Q: A phenylalanine sits on a loop of the target, near a stretch of helices. The protein is a SiaC family regulatory phosphoprotein domain-containing protein from Salinivirgaceae, possibly just one domain of it.

Target sequence: MSIYIHEPTSDLPSITLDSRTGTFEIGGTSFPEDAHEFFKPVLEWIDEFMEDPLDELCLCFKLTYYNTSSSKIIHTIFEKFEELYDKGYAITIEWYHDAEDEDMYESGLAYKERIDIPFEIIEM

Starting binder, a 63-residue minibinder: NKEEIERTIKRIKIAAKELINFPDLVKEASGKWDEKFNQYIFNRQLRMLIKLIEELKELLEEQ

Computed backbone of the complex, before any changes:
């Protein structure tokens, strides 16, 4: 499996997962009615990728709005990649926020405080 | 417009349901969701619901 793409809607995020480059990007609004159902193919893609991962990986989060069930999925994604990080893979998390978006900045800080992977908070 | 109103109502329903079900969501999250993170997430969801209700009021006043 080499690439997974989800085109964004008003309530669902853009998602690009590319096993050739090790780039994992999620952006926009994530407000699914059933987050587990929506993100299931994303989690399955990640599990399959982790069976033969690249040496270097970048997880890029460019969310502008997301609900609590999406928070749970995001944390699950981080936990999966922490397992890989603990094995010595070079993984970086980039958490983007608009300059005036204090809520998204605080969300990044909250995750950064509890995630072992190098976690960079980036102003757009 | 009617599409924005319907979308906002749907988001309100989702946000409210997640607050009502928050204890179950925390149990399922396990791992690194400590009490401080749980409190942060709960308060964030509450602020989100309040903002959605304010948005709905403005949309209805434009009718």
């Amino acid at each position: 499996m080499s690439i997974y793409i989800h085109e964004p809607t008003s309530d669902l995020p853009s998602i690009t997962l590319d096993s050739r480059t090790g780039t994992f990007e999620i952006g926009g609004t994530s407000f699914p009615e059933d987050a587990h159902e929506f993100f299931k193919p994303v989690l399955e893609w990640i599990d399959e990728f982790m069976e033969d991962p690249l040496d270097e990986l970048c997880l890029c989060f460019k969310l502008t709005y997301y609900n609590t069930s999406s928070s749970k999925i995001i944390h699950t994604i981080f936990e999966k990649f922490e397992e890989l990080y603990d094995k010595g893979y070079a993984i970086t998390i980039e958490w983007y926020h608009d300059a005036e978006d204090e809520d998204m900045y605080e969300s990044g800080l909250a995750y950064k405080e509890r995630i072992d992977i190098p976690f960079e908070i980036i102003e757009m | 417009n009617k599409e924005e109103i319907e979308r906002t109502i749907k988001r309100i329903k989702i946000a409210a349901k997640e607050l009502i079900n928050f204890p179950d969501l925390v149990k399922e999250a396990s791992g690194k969701w400590d009490e401080k993170f749980n409190q942060y997430i709960f308060n964030r969801q509450l602020r989100m619901l309040i903002k959605l209700i304010e948005e709905l009021k403005e949309l209805l006043e434009e009718q």

How are changes to this binder judged?

A: Every structure and outcome here is a computed prediction, untested by experiment. Each step makes three mutations in the parent sequence, the best binder so far, and replaces it only if predicted to be better. Because the mutations come together, explanations are inferences.

Q: What comes of arginine 11 to glutamate in the first helix, with serine 30 to alanine and lysine 32 to glutamate in the loop?

A: The step is predicted to be damaging. Arg11 loses its salt bridge to target Asp11, and Lys32 its bridges to target Glu82 and Asp116. Glu32 instead sits near target Glu79, probably repelling it. Ser30 made little contact.

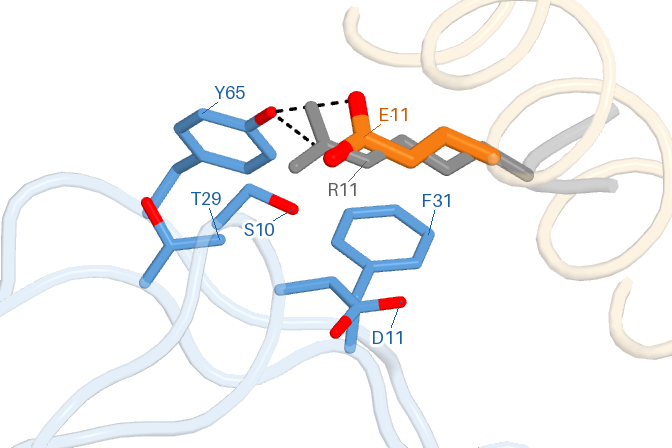
Arginine 11 to glutamate near target Asp11 and Phe31, with the old side chain gray, the new orange and target residues blue. The close-ups each come from a single predicted structure, whose polar contacts are dashed; the text counts only contacts that most of the models share.

Q: Alanine 15 to valine, glutamate 18 to glutamine and aspartate 34 to serine?

A: These are expected to reduce affinity sharply, and no reliable complex emerges. In the first helix, Glu18 had hydrogen-bonded to target Asn67, Thr68 and Ser69; neutral glutamine may accept those bonds less well. Serine also cannot replace Asp34's salt bridge to target Arg114.

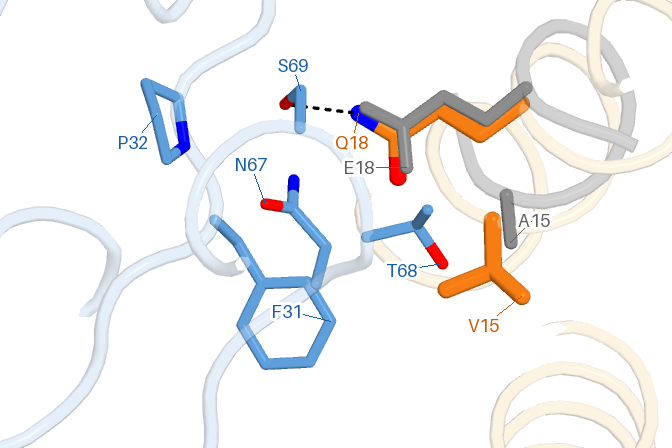
Glutamate 18 to glutamine and alanine 15 to valine, near target Phe31 and Ser69.

Q: Arginine 7 to leucine, arginine 11 to leucine and aspartate 34 to glutamate?

A: They are predicted to be tolerated, without gain. Leu7 rests against target Ser10 and Leu11 against target Phe31. Salt bridges from positions 11 and 34 disappear, but binder Lys10 picks up target Asp11, perhaps compensating.

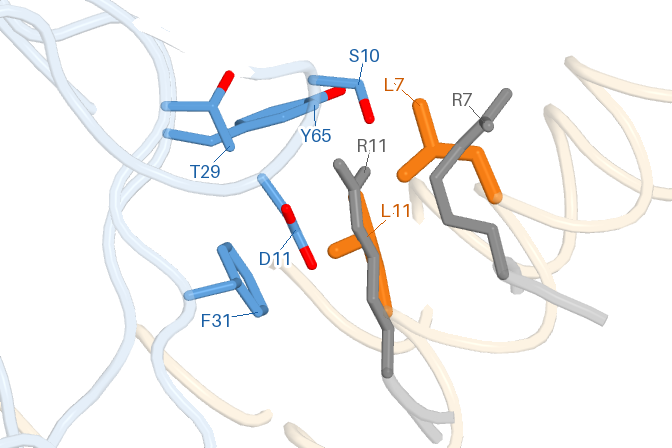
Arginine 11 to leucine and arginine 7 to leucine, near target Ser10 and Phe31.

Q: Alanine 29 to leucine, plus phenylalanine 37 to histidine and methionine 48 to arginine in the second helix?

A: A large drop in affinity is expected, with no dependable placement of the binder. Phe37 had lain against target Ala110, Tyr111 and Arg114, and Met48 against target Phe31, Tyr65 and Asn67. More polar replacements may suit this packing poorly.

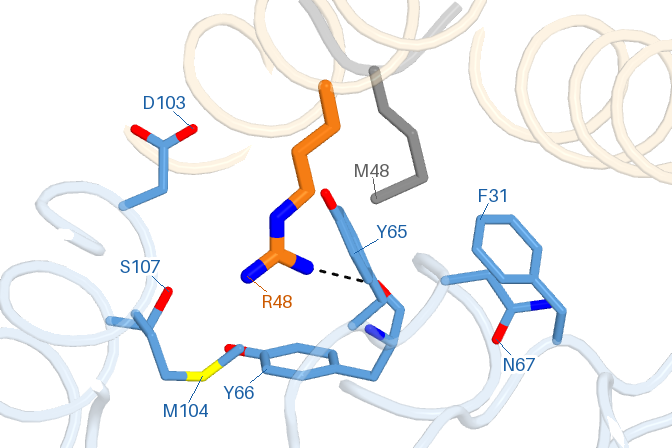
Methionine 48 to arginine, near target Phe31 and Tyr65.

Q: Arginine 7 to threonine, leucine 25 to threonine and aspartate 34 to tyrosine?

A: The prediction is strongly damaging. Tyr34 gives up target Arg114 for target His75 and Glu79, while the loop's Thr25 loses leucine's faint contact with target Thr68 and Lys72. The lost bridge alone is an unlikely explanation, since Glu34 lost it too.

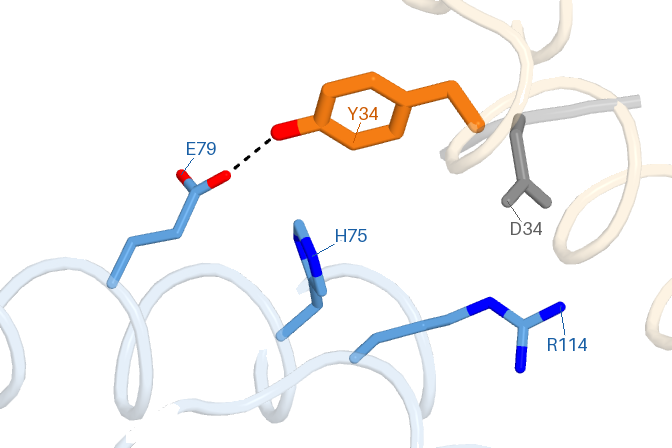
Aspartate 34 to tyrosine, among target His75, Glu79 and Arg114.

Q: Arginine 7 to lysine, phenylalanine 37 to tyrosine and arginine 44 to leucine?

A: Affinity is expected to fall steeply. Tyr37 no longer packs against target Tyr111. In the second helix, Leu44 still touches the target but cannot make arginine's hydrogen bonds to target Ser107 and the Tyr66 backbone.

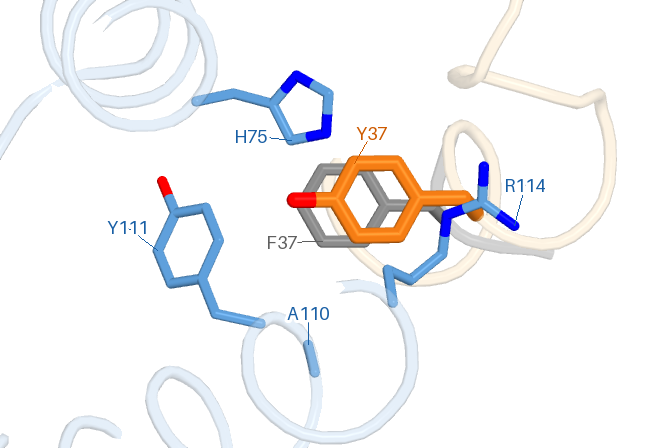
Phenylalanine 37 to tyrosine, beside target Ala110, Tyr111 and Arg114.

Q: Arginine 11 to isoleucine, arginine 47 to tryptophan and leucine 52 to valine?

A: These are predicted to be severely damaging, leaving the binding geometry uncertain. The arginines had paired with target Asp11 and Asp103, respectively. Since leucine was accommodated at 11, the second-helix changes may matter more.

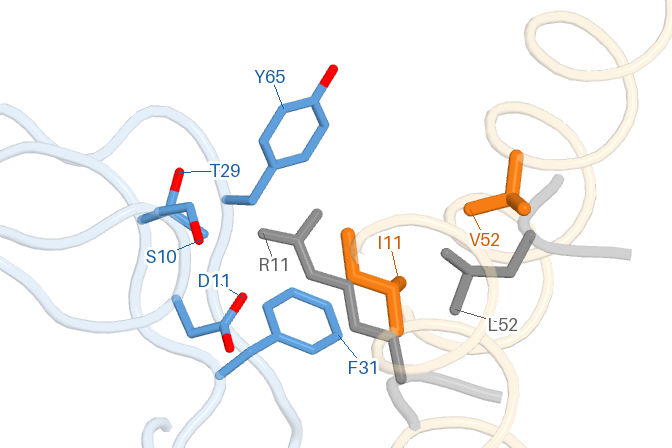
Arginine 11 to isoleucine and leucine 52 to valine, near target Phe31 and Tyr65.

Q: Glutamate 18 to aspartate, arginine 44 to lysine and arginine 47 to glutamine?

A: This is expected to reduce affinity. Asp18 preserves the hydrogen bonds to target Asn67, Thr68 and Ser69. The likelier costs are Lys44, which loses arginine's hydrogen bonds, and Gln47, which lets go of target Asp103.

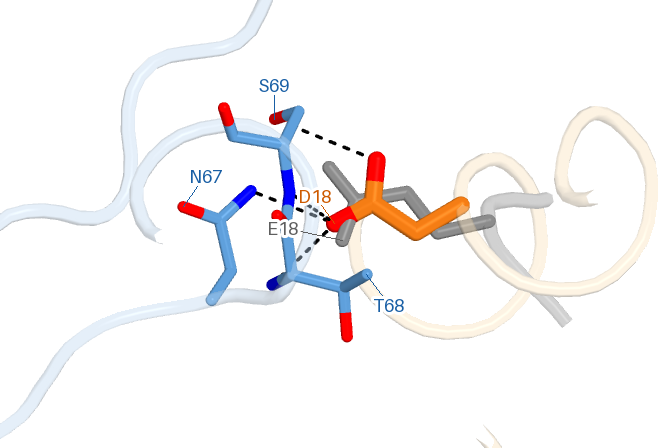
Glutamate 18 to aspartate, beside target Asn67, Thr68 and Ser69.

Q: Leucine 25 to phenylalanine, glutamine 45 to glutamate and leucine 46 to lysine?

A: The step is predicted to be advantageous and becomes the parent sequence. The larger Phe25 settles against target Thr68 and Lys72, which leucine only grazed. In the second helix, Glu45 keeps the hydrogen bonds to target Thr68 and adds packing against Asn67, while Lys46 makes no lasting contact.

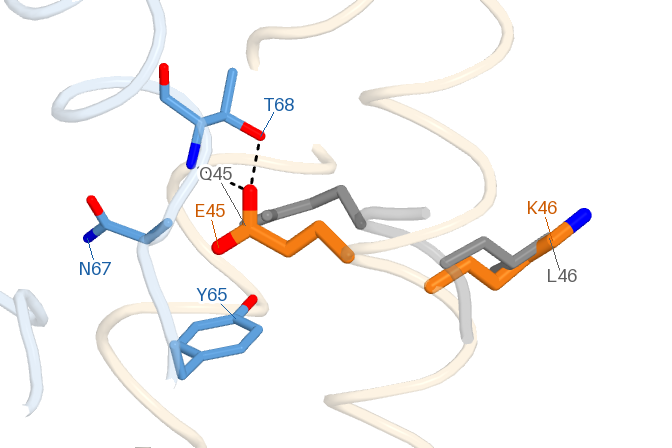
Glutamine 45 to glutamate and leucine 46 to lysine, with target Asn67 and Thr68.

Q: Glutamate 18 to asparagine, tryptophan 33 to lysine and phenylalanine 37 to tryptophan?

A: A heavy loss of affinity is expected, and no convincing complex forms. Position 18 loses its charge, the loop loses the ring lying against target His75, and Trp37 may be too bulky beside target Tyr111.

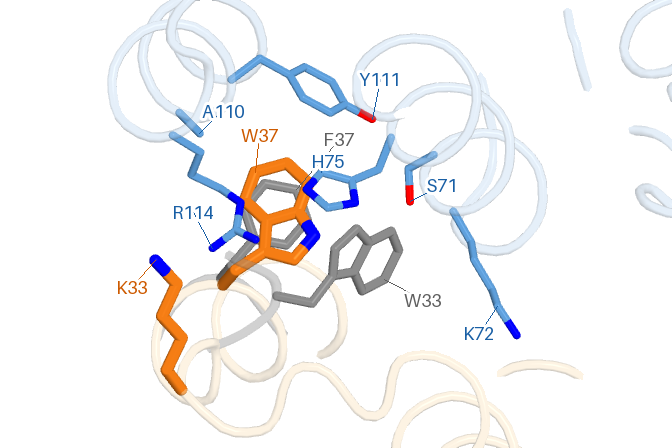
Phenylalanine 37 to tryptophan and tryptophan 33 to lysine, near target His75 and Tyr111.

Q: Phenylalanine 25 to isoleucine, lysine 32 to isoleucine and phenylalanine 37 to aspartate?

A: Together they are predicted to be very damaging. Ile25 loses target Lys72, and Ile32 exchanges target Glu82 and Arg114 for His75 and Glu79. Asp37 bridges to target Arg114 but abandons Ala110 and Tyr111, suggesting that charge cannot replace packing there.

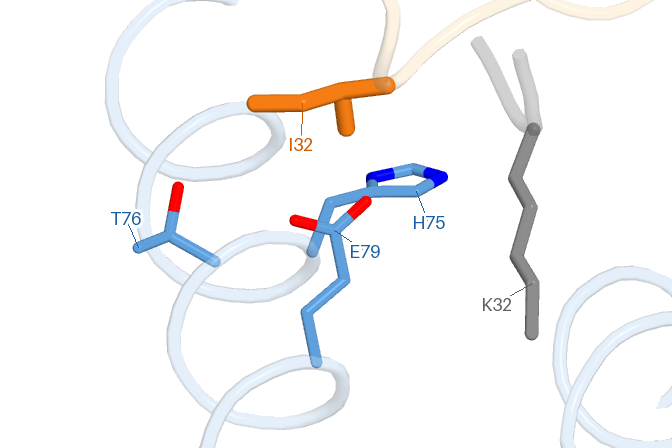
Lysine 32 to isoleucine near target His75 and Glu79, with the old binder laid onto the new pose.

Q: Lysine 10 to serine, arginine 11 to serine and aspartate 34 to glutamate?

A: They are expected to reduce affinity greatly. Both salt bridges to target Asp11 vanish, leaving no neighbor to compensate. Glu34 also leaves target Arg114 and approaches the like-charged target Glu113.

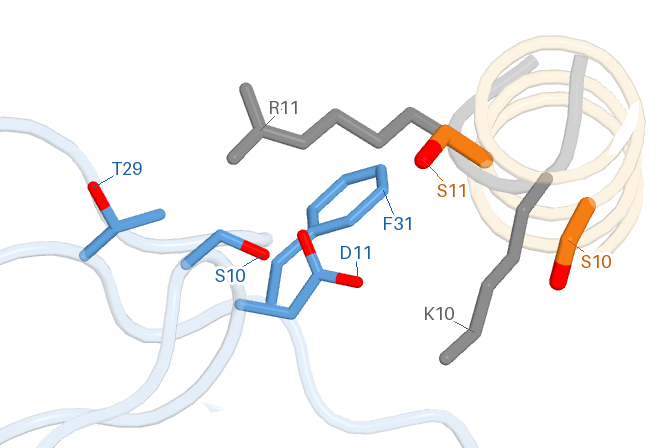
Arginine 11 to serine and lysine 10 to serine, near target Asp11 and Phe31.

Q: Tryptophan 33 to tyrosine, tyrosine 40 to phenylalanine and methionine 48 to tyrosine?

A: The predicted effect is damaging. Tyr33 touches more target residues, and Tyr48 keeps target Phe31 and Tyr65. The second helix's Phe40, lacking a hydroxyl, loses its hydrogen bonds to target Asp103 and Ser107, a plausible cost.

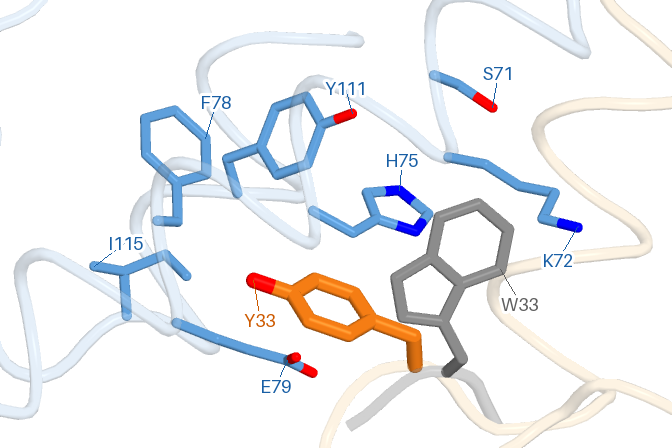
Tryptophan 33 to tyrosine, beside target His75, Glu79 and Tyr111.

Q: Lysine 10 to arginine, phenylalanine 25 to leucine and lysine 36 to glutamate?

A: These are predicted to be tolerated, and the parent sequence stays. Arg10 keeps the bridge to target Asp11. Leu25 loses target Lys72, but Glu36 in the second helix gains a bridge to target Arg114, possibly offsetting that.

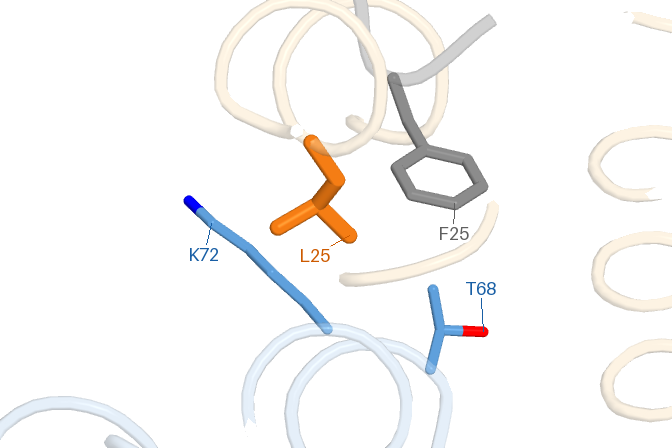
Phenylalanine 25 to leucine, beside target Thr68 and Lys72.

Q: Lysine 32 to arginine, arginine 44 to threonine and methionine 48 to serine?

A: Much lower affinity is expected. Despite keeping its charge, Arg32 leaves target Glu82 for Glu79. The short Thr44 no longer reaches target Tyr66, and Ser48 holds target Tyr65 but loses Phe31.

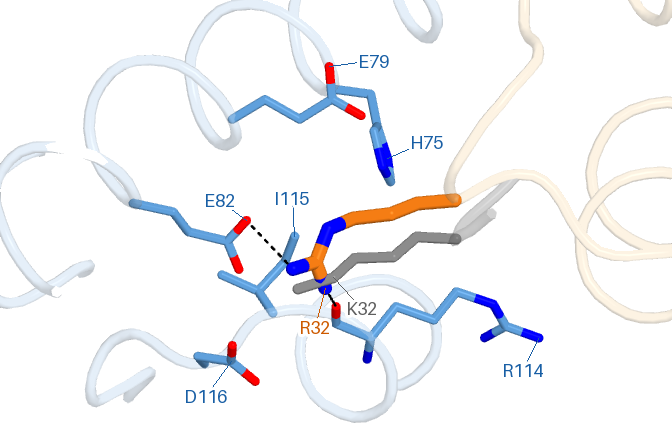
Lysine 32 to arginine, near target Glu79, Glu82 and Arg114.

Q: Phenylalanine 25 to glutamine, lysine 32 to arginine and phenylalanine 37 to glutamate?

A: This step is predicted to be highly damaging. Gln25 bonds to target Ser69, Arg32 to target Thr76 and Glu79, and Glu37 to target His75 and Arg114. These polar contacts apparently cannot repay the lost bridge to target Glu82 and packing against Lys72, Ala110 and Tyr111.

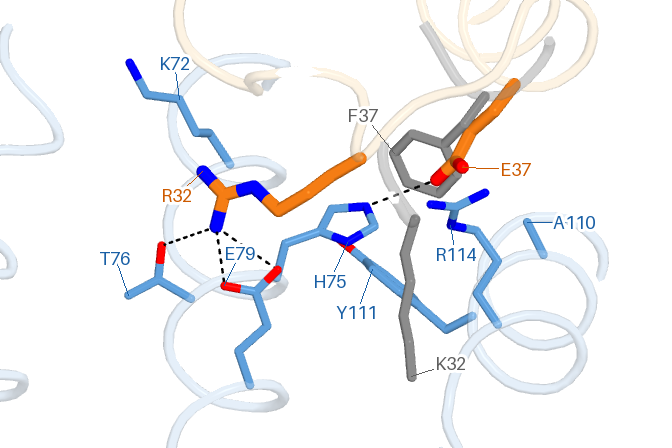
Lysine 32 to arginine and phenylalanine 37 to glutamate, near target Glu79 and Arg114.

Q: Lysine 36 to phenylalanine, phenylalanine 37 to isoleucine and methionine 48 to histidine?

A: These are expected to enhance affinity and are carried forward. Ile37 retains target Ala110, Tyr111 and Arg114, His48 retains target Phe31 and Tyr65, and Phe36 only skims target Arg114. Binder Phe22 gains target Ser69 and Lys72, but the contacts do not clearly explain the improvement.

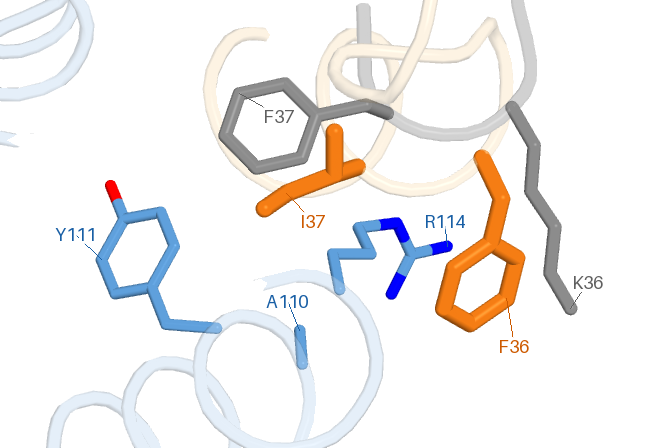
Phenylalanine 37 to isoleucine and lysine 36 to phenylalanine, beside target Ala110, Tyr111 and Arg114.

Q: Which design is best overall?

A: That last one, with a confidently modeled interface and predicted binding far better than the start. It carries Phe25, Phe36, Ile37, Glu45, Lys46 and His48.

Final sequence: NKEEIERTIKRIKIAAKELINFPDFVKEASGKWDEFINQYIFNREKRHLIKLIEELKELLEEQ

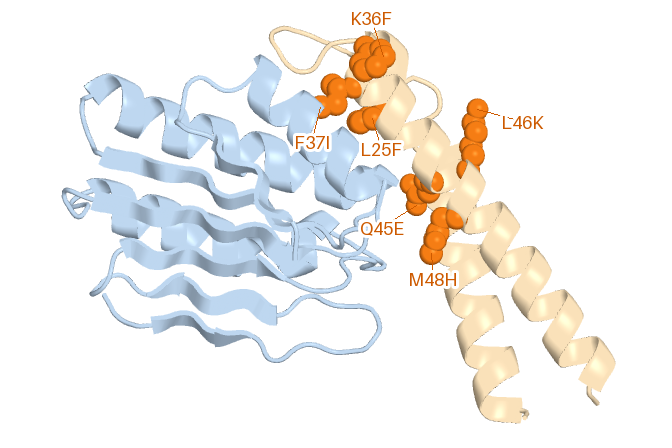
The final complex, with the target pale blue, the binder pale orange and side chains that differ from the start as orange spheres.

Q: What does this target want from a binder?

A: The predictions favor hydrogen-bond acceptors, here Glu18 and Glu45, at the target's Asn67 to Ser69 stretch, with Phe22 and Phe25 packing nearby. They favor isoleucine or phenylalanine at 37 against target Ala110 and Tyr111, Trp33 against target His75, and histidine or methionine at 48 against target Phe31 and Tyr65.

Among polar contacts, they favor Lys32 for target Glu82, Asp34 for target Arg114, Tyr40, Arg44 and Arg47 around target Asp103 and Ser107, and a positive charge at 10 or 11 for target Asp11. Although no mutation was tested alone, they argue against acids at 32 or 37, neutral amides at 18 and shorter side chains at 44.